The target is the thiamine biosynthesis protein ThiS from Pseudomonadota.

Target sequence: MSEFTLNNEPRPWRPDLSVATLLAEQGRAADAVATALNGAFLPRARRETTLIQPGDALTLIQPITGG

Starting nanobody, numbered sequentially along the chain: QVQLVESGGGSAQPGGSLRLSCAVSGSISNLLNIGWFRQAPGKQRELVARIFEANGRTNYADSVKGRFTISRDNGWNTVYLQSNSLKPEDSAVYYCNVEGVDLRRLELLTYWGQGTQVTVSS

Modelled complex:
């Protein structure tokens, strides 16, 4: 299988795709979301070195904003 | 405040079973997972089993696959570890662990219980 999921939606997987690169492609500011990979928290500092694998589930978590 | 209280530890014979429970009280901001870790004397704490809130998937250490089962109630107020076919090497303090996300800081929230002893005699 050559896919991963982003917030439960299938996405094409490719080699050398980091979480940081994916966020940039999604137009997301890095400090505007928290991330979990396969249910485990992924700190911002590890996103650049964390390569997405086939079958991974990436979750983007938005902050609570004021009103 | 989040509090985790483990119960169900004790002594077992080899081949026996124990059911560990973790009672979770308080509010967890954006729950990611709940699981069980264990630590034997002189060893590092190791993952035993984890269940993920988002999809209900589970993850087990190789040493317990097929023998241990993690489950939870509908409200995530109690998480269980059914520990079957126990071996002396399963003897350890078992800890409940919760991870969530602080939605204001976008940072990991980690909570640990105080642990419950499991002893499997030879």
């Amino acid at each position: 299988m050559s896919e991963f999921t982003l917030n439960n939606e299938p996405r094409p997987w490719r080699p050398d795709l980091s979480v940081a690169t994916l966020l940039a492609e999604q137009g997301r500011a890095a400090d505007a979301v928290a991330t979990a990979l396969n249910g485990a928290f992924l700190p911002r500092a590890r996103r650049e070195t964390t390569l997405i694998q086939p079958g991974d589930a990436l979750t983007l978590i938005q902050p609570i904003t004021g009103g | 405040q989040v509090q985790l209280v483990e119960s169900g530890g004790g002594s077992a014979q080899p081949g026996g079973s124990l059911r560990l429970s973790c009672a979770v009280s308080g509010s967890i901001s954006n729950l990611l997972n709940i699981g069980w870790f264990r630590q034997a004397p002189g060893k590092q704490r190791e993952l035993v089993a984890r269940i993920f809130e988002a999809n209900g998937r589970t993850n087990y250490a190789d040493s317990v696959k097929g023998r241990f089962t993690i489950s939870r109630d509908n409200g995530w107020n109690t998480v269980y570890l059914q520990s079957n076919s126990l071996k002396p090497e399963d003897s350890a303090v078992y800890y409940c662990n919760v991870e969530g996300v602080d939605l204001r800081r976008l940072e990991l929230l980690t909570y640990w219980g105080q642990g419950t002893q499991v002893t499997v005699s030879s």

All structures and binding effects here come from computation, not measurement.

What do L106A and E107N do to the starting nanobody, the first parent? The modelled interaction gets weaker. In the parent, CDR3's L106 rests on target A32, V33, A34 and P63, while E107 only grazes target F41. The variant cannot be placed reliably, perhaps because alanine leaves that nonpolar patch uncovered.

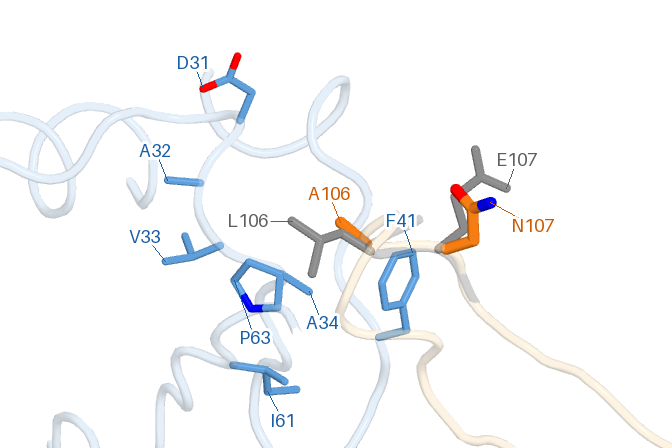
L106A and E107N overlaid on the parent's pose near target A34, F41 and P63, with old side chains gray, new ones orange and target residues blue. Dashes in these pictures mark polar contacts in a single prediction; the text goes by what most predictions agree on, which may be fewer bonds.

How do L32M and N33H fare in CDR1? They weaken the modelled interaction. The parent's L32 lies against target A36 and F41, and its N33 hydrogen-bonds to the backbone of target G39. Longer methionine and bulkier histidine may fit poorly here, but the variant's position is too uncertain to tell.

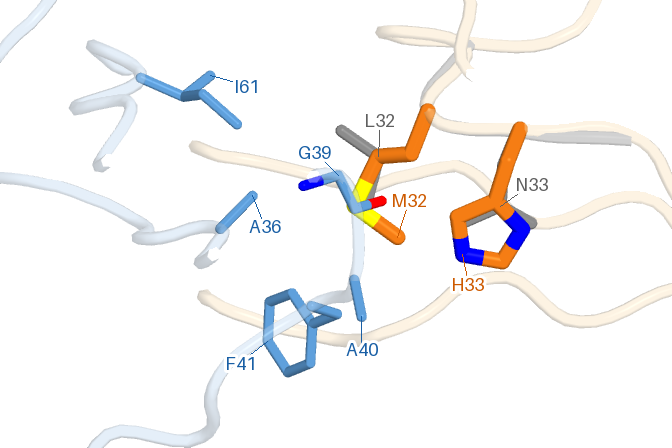
L32M and N33H overlaid on the parent's pose near target A36, G39 and F41.

What happens with I34V in CDR1 and E53I in CDR2? The modelled interaction stays about the same. Neither position touches the target consistently, before or after, which probably explains why. The parent is kept.

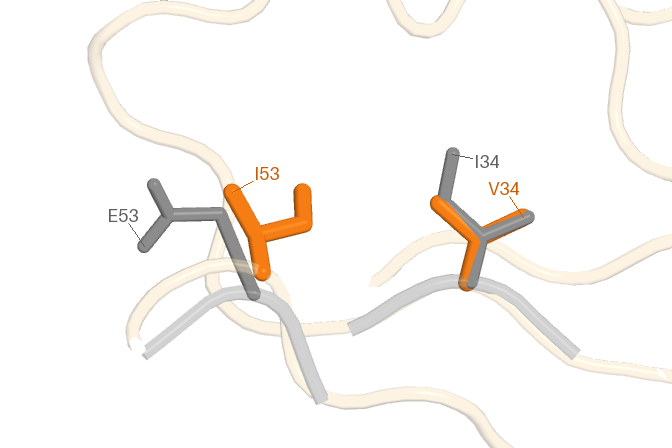
I34V and E53I, with no target residue close enough to draw.

What comes of L106F and L108Y? The modelled interaction is weaker. Both CDR3 leucines make nonpolar contacts in the parent, L106 around target A34 and L108 with target F41. No dependable pose emerges with the aromatic rings, which may be too bulky.

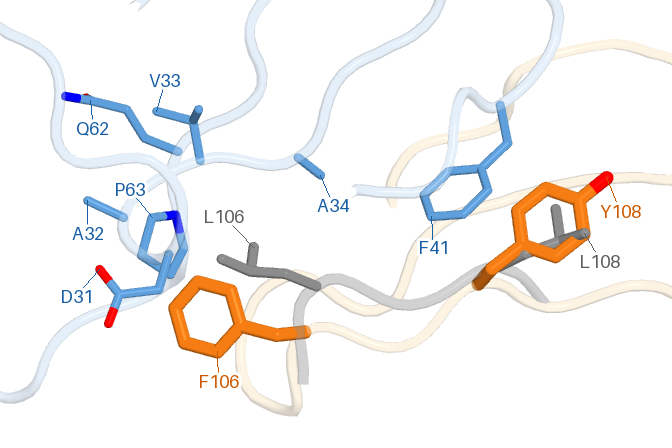
L106F and L108Y overlaid on the parent's pose near target A34, F41 and P63.

And N33L with L106N? This trial gives a weaker modelled interaction and an uncertain placement. Leucine's side chain cannot supply binder N33's hydrogen bond to target G39, and polar asparagine seems ill suited to the nonpolar patch under binder L106. Either could be responsible.

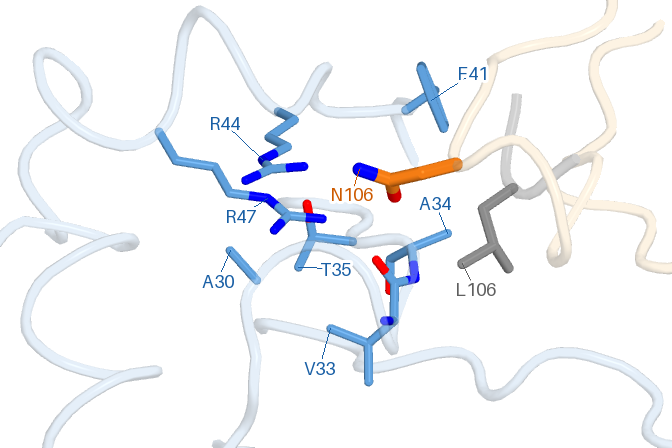
L106N overlaid on the parent's pose near target V33, A34 and T35.

What follows from N30Y and L103R? The modelled interaction gets much stronger, and this variant becomes the parent. In CDR1, Y30 settles against target I61, which N30 only brushed. In CDR3, L103 touched just target I64, whereas R103 lies along both I61 and I64, hydrogen-bonds to the backbone of target Q62 and forms a backbone-to-backbone bond with I64. Arginine's long stem and polar tip plausibly suit this mix of greasy side chains and exposed backbone, though the two replacements share the credit.

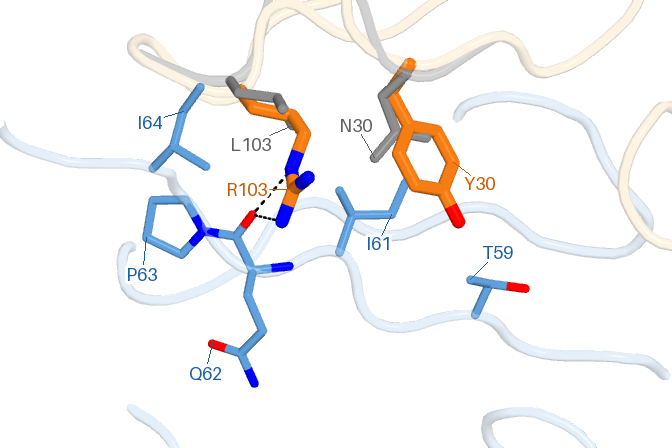
N30Y and L103R beside target I61, Q62 and I64.

How does this parent respond to E99Y and L108Y in CDR3? Its modelled interaction becomes much weaker. Binder E99 skims target A40 and F41, and binder L108 leans on F41. Two tyrosines may crowd that ring, although the variant has no reliable pose to confirm it.

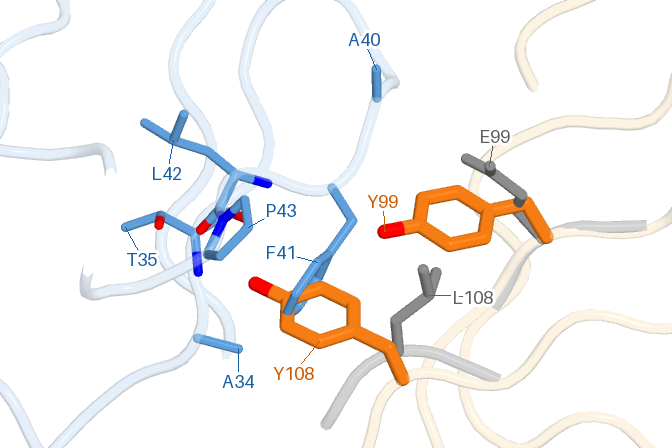
E99Y and L108Y overlaid on the parent's pose near target A40 and F41.

What about N33A with F52I? The modelled interaction strengthens, and both are carried forward. Binder A33 gives up the hydrogen bond to target G39 and touches it only lightly, while CDR2's I52 keeps phenylalanine's contacts with target N38 and G39. Elsewhere, binder Y30 reaches target T59, R50 bonds to the backbone of target N38, and the backbone of binder A54 bonds to target N8. Smaller side chains may let the nanobody sit closer.

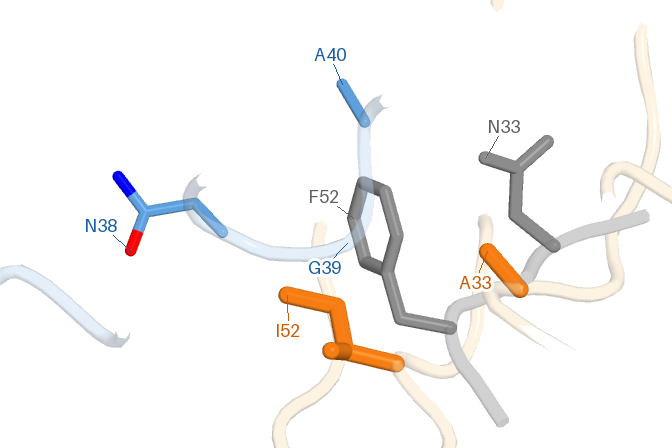
N33A and F52I beside target N38, G39 and A40.

Where do R50M and R103Y lead? They lead to a much weaker modelled interaction. In CDR2, methionine loses R50's bond to target N38. Binder Y103 merely grazes target Q62 and P63, without arginine's packing or hydrogen bonds. The bond from binder R57 to the backbone of target G55 also disappears, so the losses span two loops.

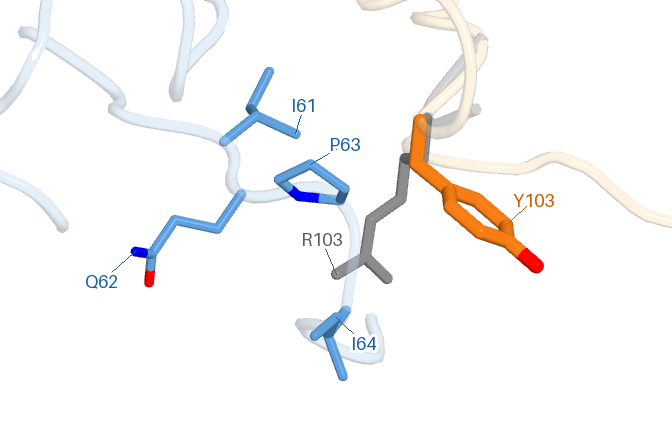
R103Y beside target I61, Q62, P63 and I64.

What if Y30N and R103L restore two starting residues? The modelled interaction weakens sharply. Binder N30 still meets target I61 but not T59, and L103 makes only glancing contact with target I61, Q62 and P63. Binder V101 also comes off target F41. This supports the value of the tyrosine and arginine pair without separating their roles.

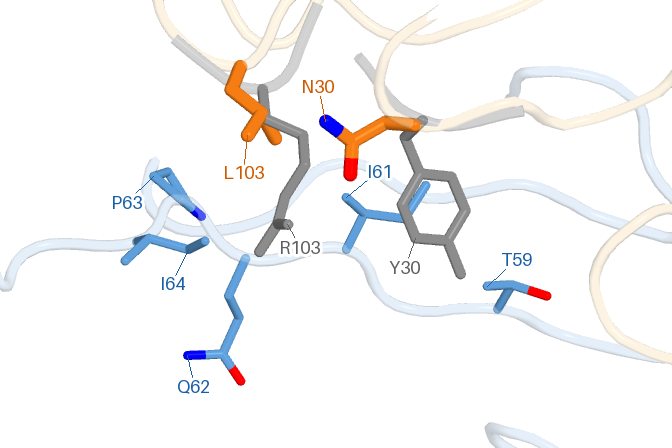
Y30N and R103L beside target T59, I61, Q62 and I64.

How do L32T and A33N turn out? The modelled interaction is far weaker. Both new side chains hydrogen-bond to the backbone of target G39, but leucine's contacts with target A36 and F41 vanish, as does binder R50's bond to target N38. The new bonds apparently do not repay those losses.

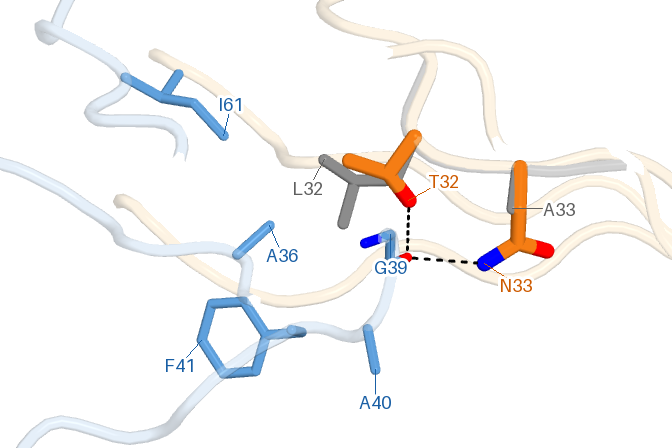
L32T and A33N beside target A36, G39 and F41.

What is the effect of E99S and R103S? They greatly weaken the modelled interaction. Binder S99 keeps only a faint contact with target G39. S103 still touches target I64, but arginine's contact with I61 and both hydrogen bonds are gone. Serine is probably too short to span this stretch.

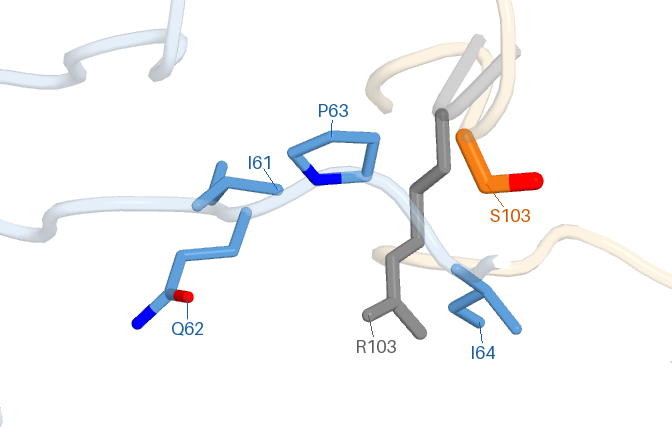
R103S beside target I61, Q62 and I64.

What happens when CDR3 takes V101L and R104D? The modelled interaction gets much weaker. The parent's V101 nestles against target F41 and I61, while its R104 skims target I64 and G67. Leucine may overfill the space, or aspartate may be repelled by the target's terminal carboxylate. With the pose unresolved, both remain guesses.

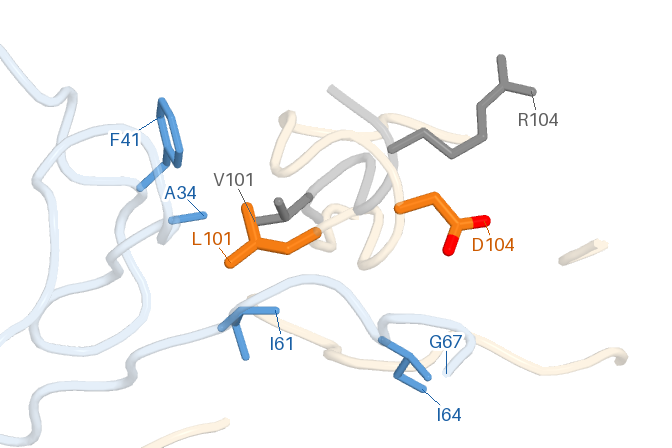
V101L and R104D near target F41, I61, I64 and G67.

How does R104I do alongside L106W? A far weaker modelled interaction results, with no trustworthy placement. Isoleucine removes a charge at the edge of the interface, and tryptophan puts a double ring where binder L106 fits against target V33, A34 and P63. As with phenylalanine earlier, bulk could be the problem.

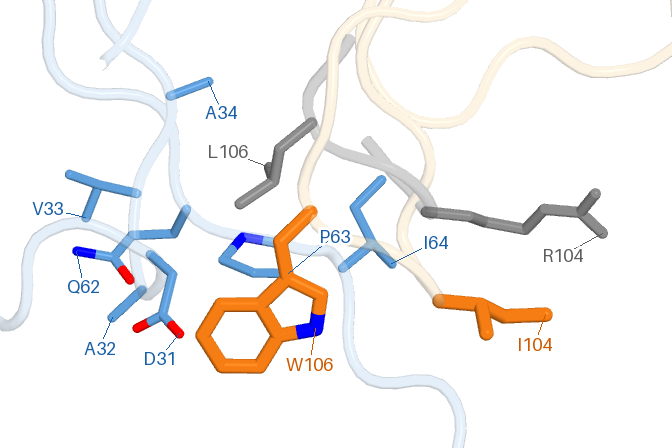
R104I and L106W near target V33, A34, P63 and I64.

And if L106W comes with L32Y? The modelled interaction again weakens greatly. The parent's leucines cover target A36 and F41 from position 32, and target V33, A34 and P63 from position 106. The variant's pose is unclear. Tryptophan is common to both trials, which casts suspicion on it without isolating it.

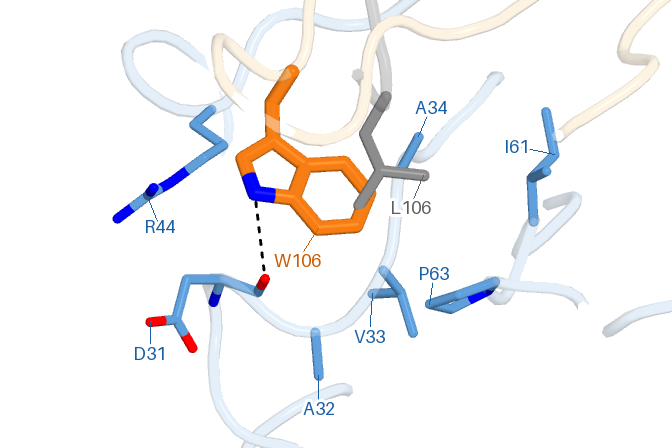
L106W near target V33, A34 and P63.

What do Y30G and V101T bring? They make the modelled interaction much weaker and the placement unreliable. Glycine removes the ring lying on target T59 and I61. Threonine keeps valine's shape but puts a hydroxyl by target F41 and I61. Both plausibly strip nonpolar cover from I61.

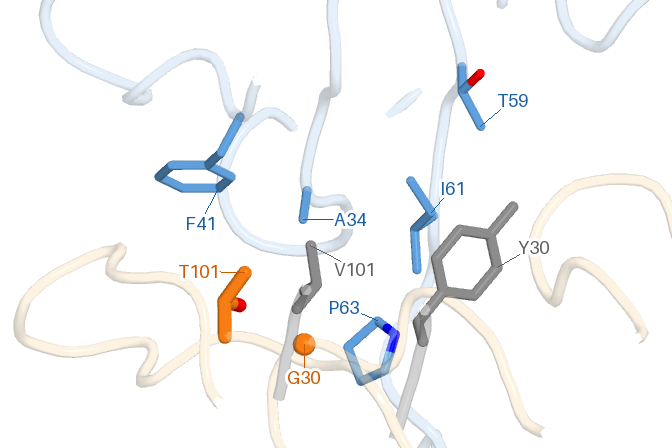
Y30G and V101T near target F41, T59 and I61.

How do E99Q and L108Q compare with the parent? The modelled interaction gets stronger, making this variant the parent. Binder Q108 rests on target F41 as leucine did, and Q99 grazes only target G39, where glutamate also skimmed A40 and F41. These contacts do not explain the gain, though removing a negative charge near the interface might help.

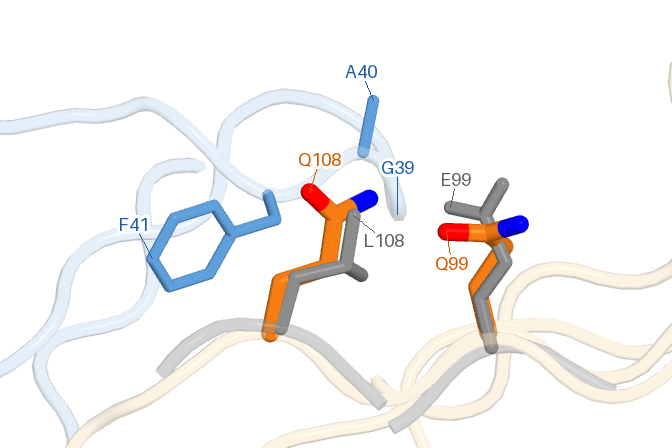
E99Q and L108Q beside target G39, A40 and F41.

What does going back with A33N and I52F do? It weakens the modelled interaction. Binder N33 regains its bond to target G39, but F52 touches only G39, losing N38. The contacts of binder Y30, R50 and A54 with target T59, N38 and N8, respectively, also go. These arrived with the smaller pair, which suggests that they depend on it.

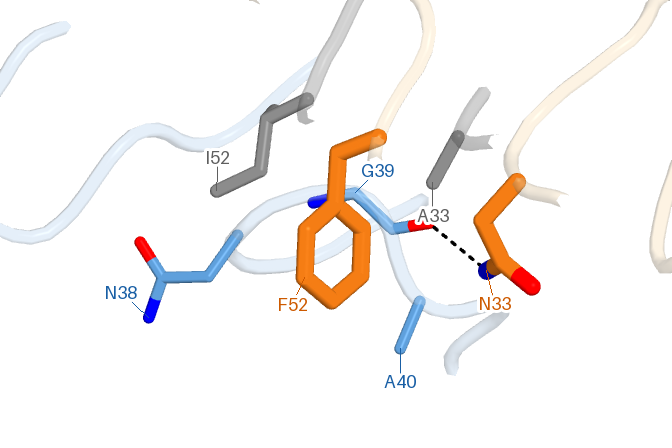
A33N and I52F beside target N38, G39 and A40.

The best design carries N30Y, N33A, F52I, E99Q, L103R and L108Q. Its modelled interaction is much stronger than the starting nanobody's, and its interface is predicted with confidence.

Final sequence: QVQLVESGGGSAQPGGSLRLSCAVSGSISYLLAIGWFRQAPGKQRELVARIIEANGRTNYADSVKGRFTISRDNGWNTVYLQSNSLKPEDSAVYYCNVQGVDRRRLEQLTYWGQGTQVTVSS

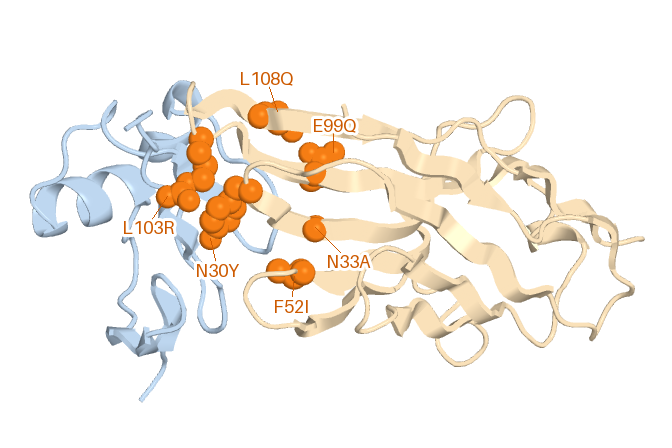
The final complex, with the target pale blue, the binder pale orange and side chains that differ from the start as orange spheres.

So what does ThiS want from a binder? Because replacements came in pairs, single-position preferences are inferences. The predictions favor nonpolar cover from moderately sized side chains: binder L32 on target A36 and F41, V101 on target F41 and I61, and L106 on target V33, A34 and P63. They also favor a ring at binder position 30, over target T59 and I61, and arginine at 103, which combines packing with backbone hydrogen bonding along target I61 to I64.

Near target N38 and G39, they favor compact binder residues, A33 and I52, with R50, A54 and R57 making hydrogen bonds nearby. Glutamines at binder positions 99 and 108 are favored as a pair. The predictions argue against aromatic bulk at binder positions 106 and 108, shrinking L106, replacing R103, and gaining a hydrogen bond to target G39 at the expense of the surrounding contacts.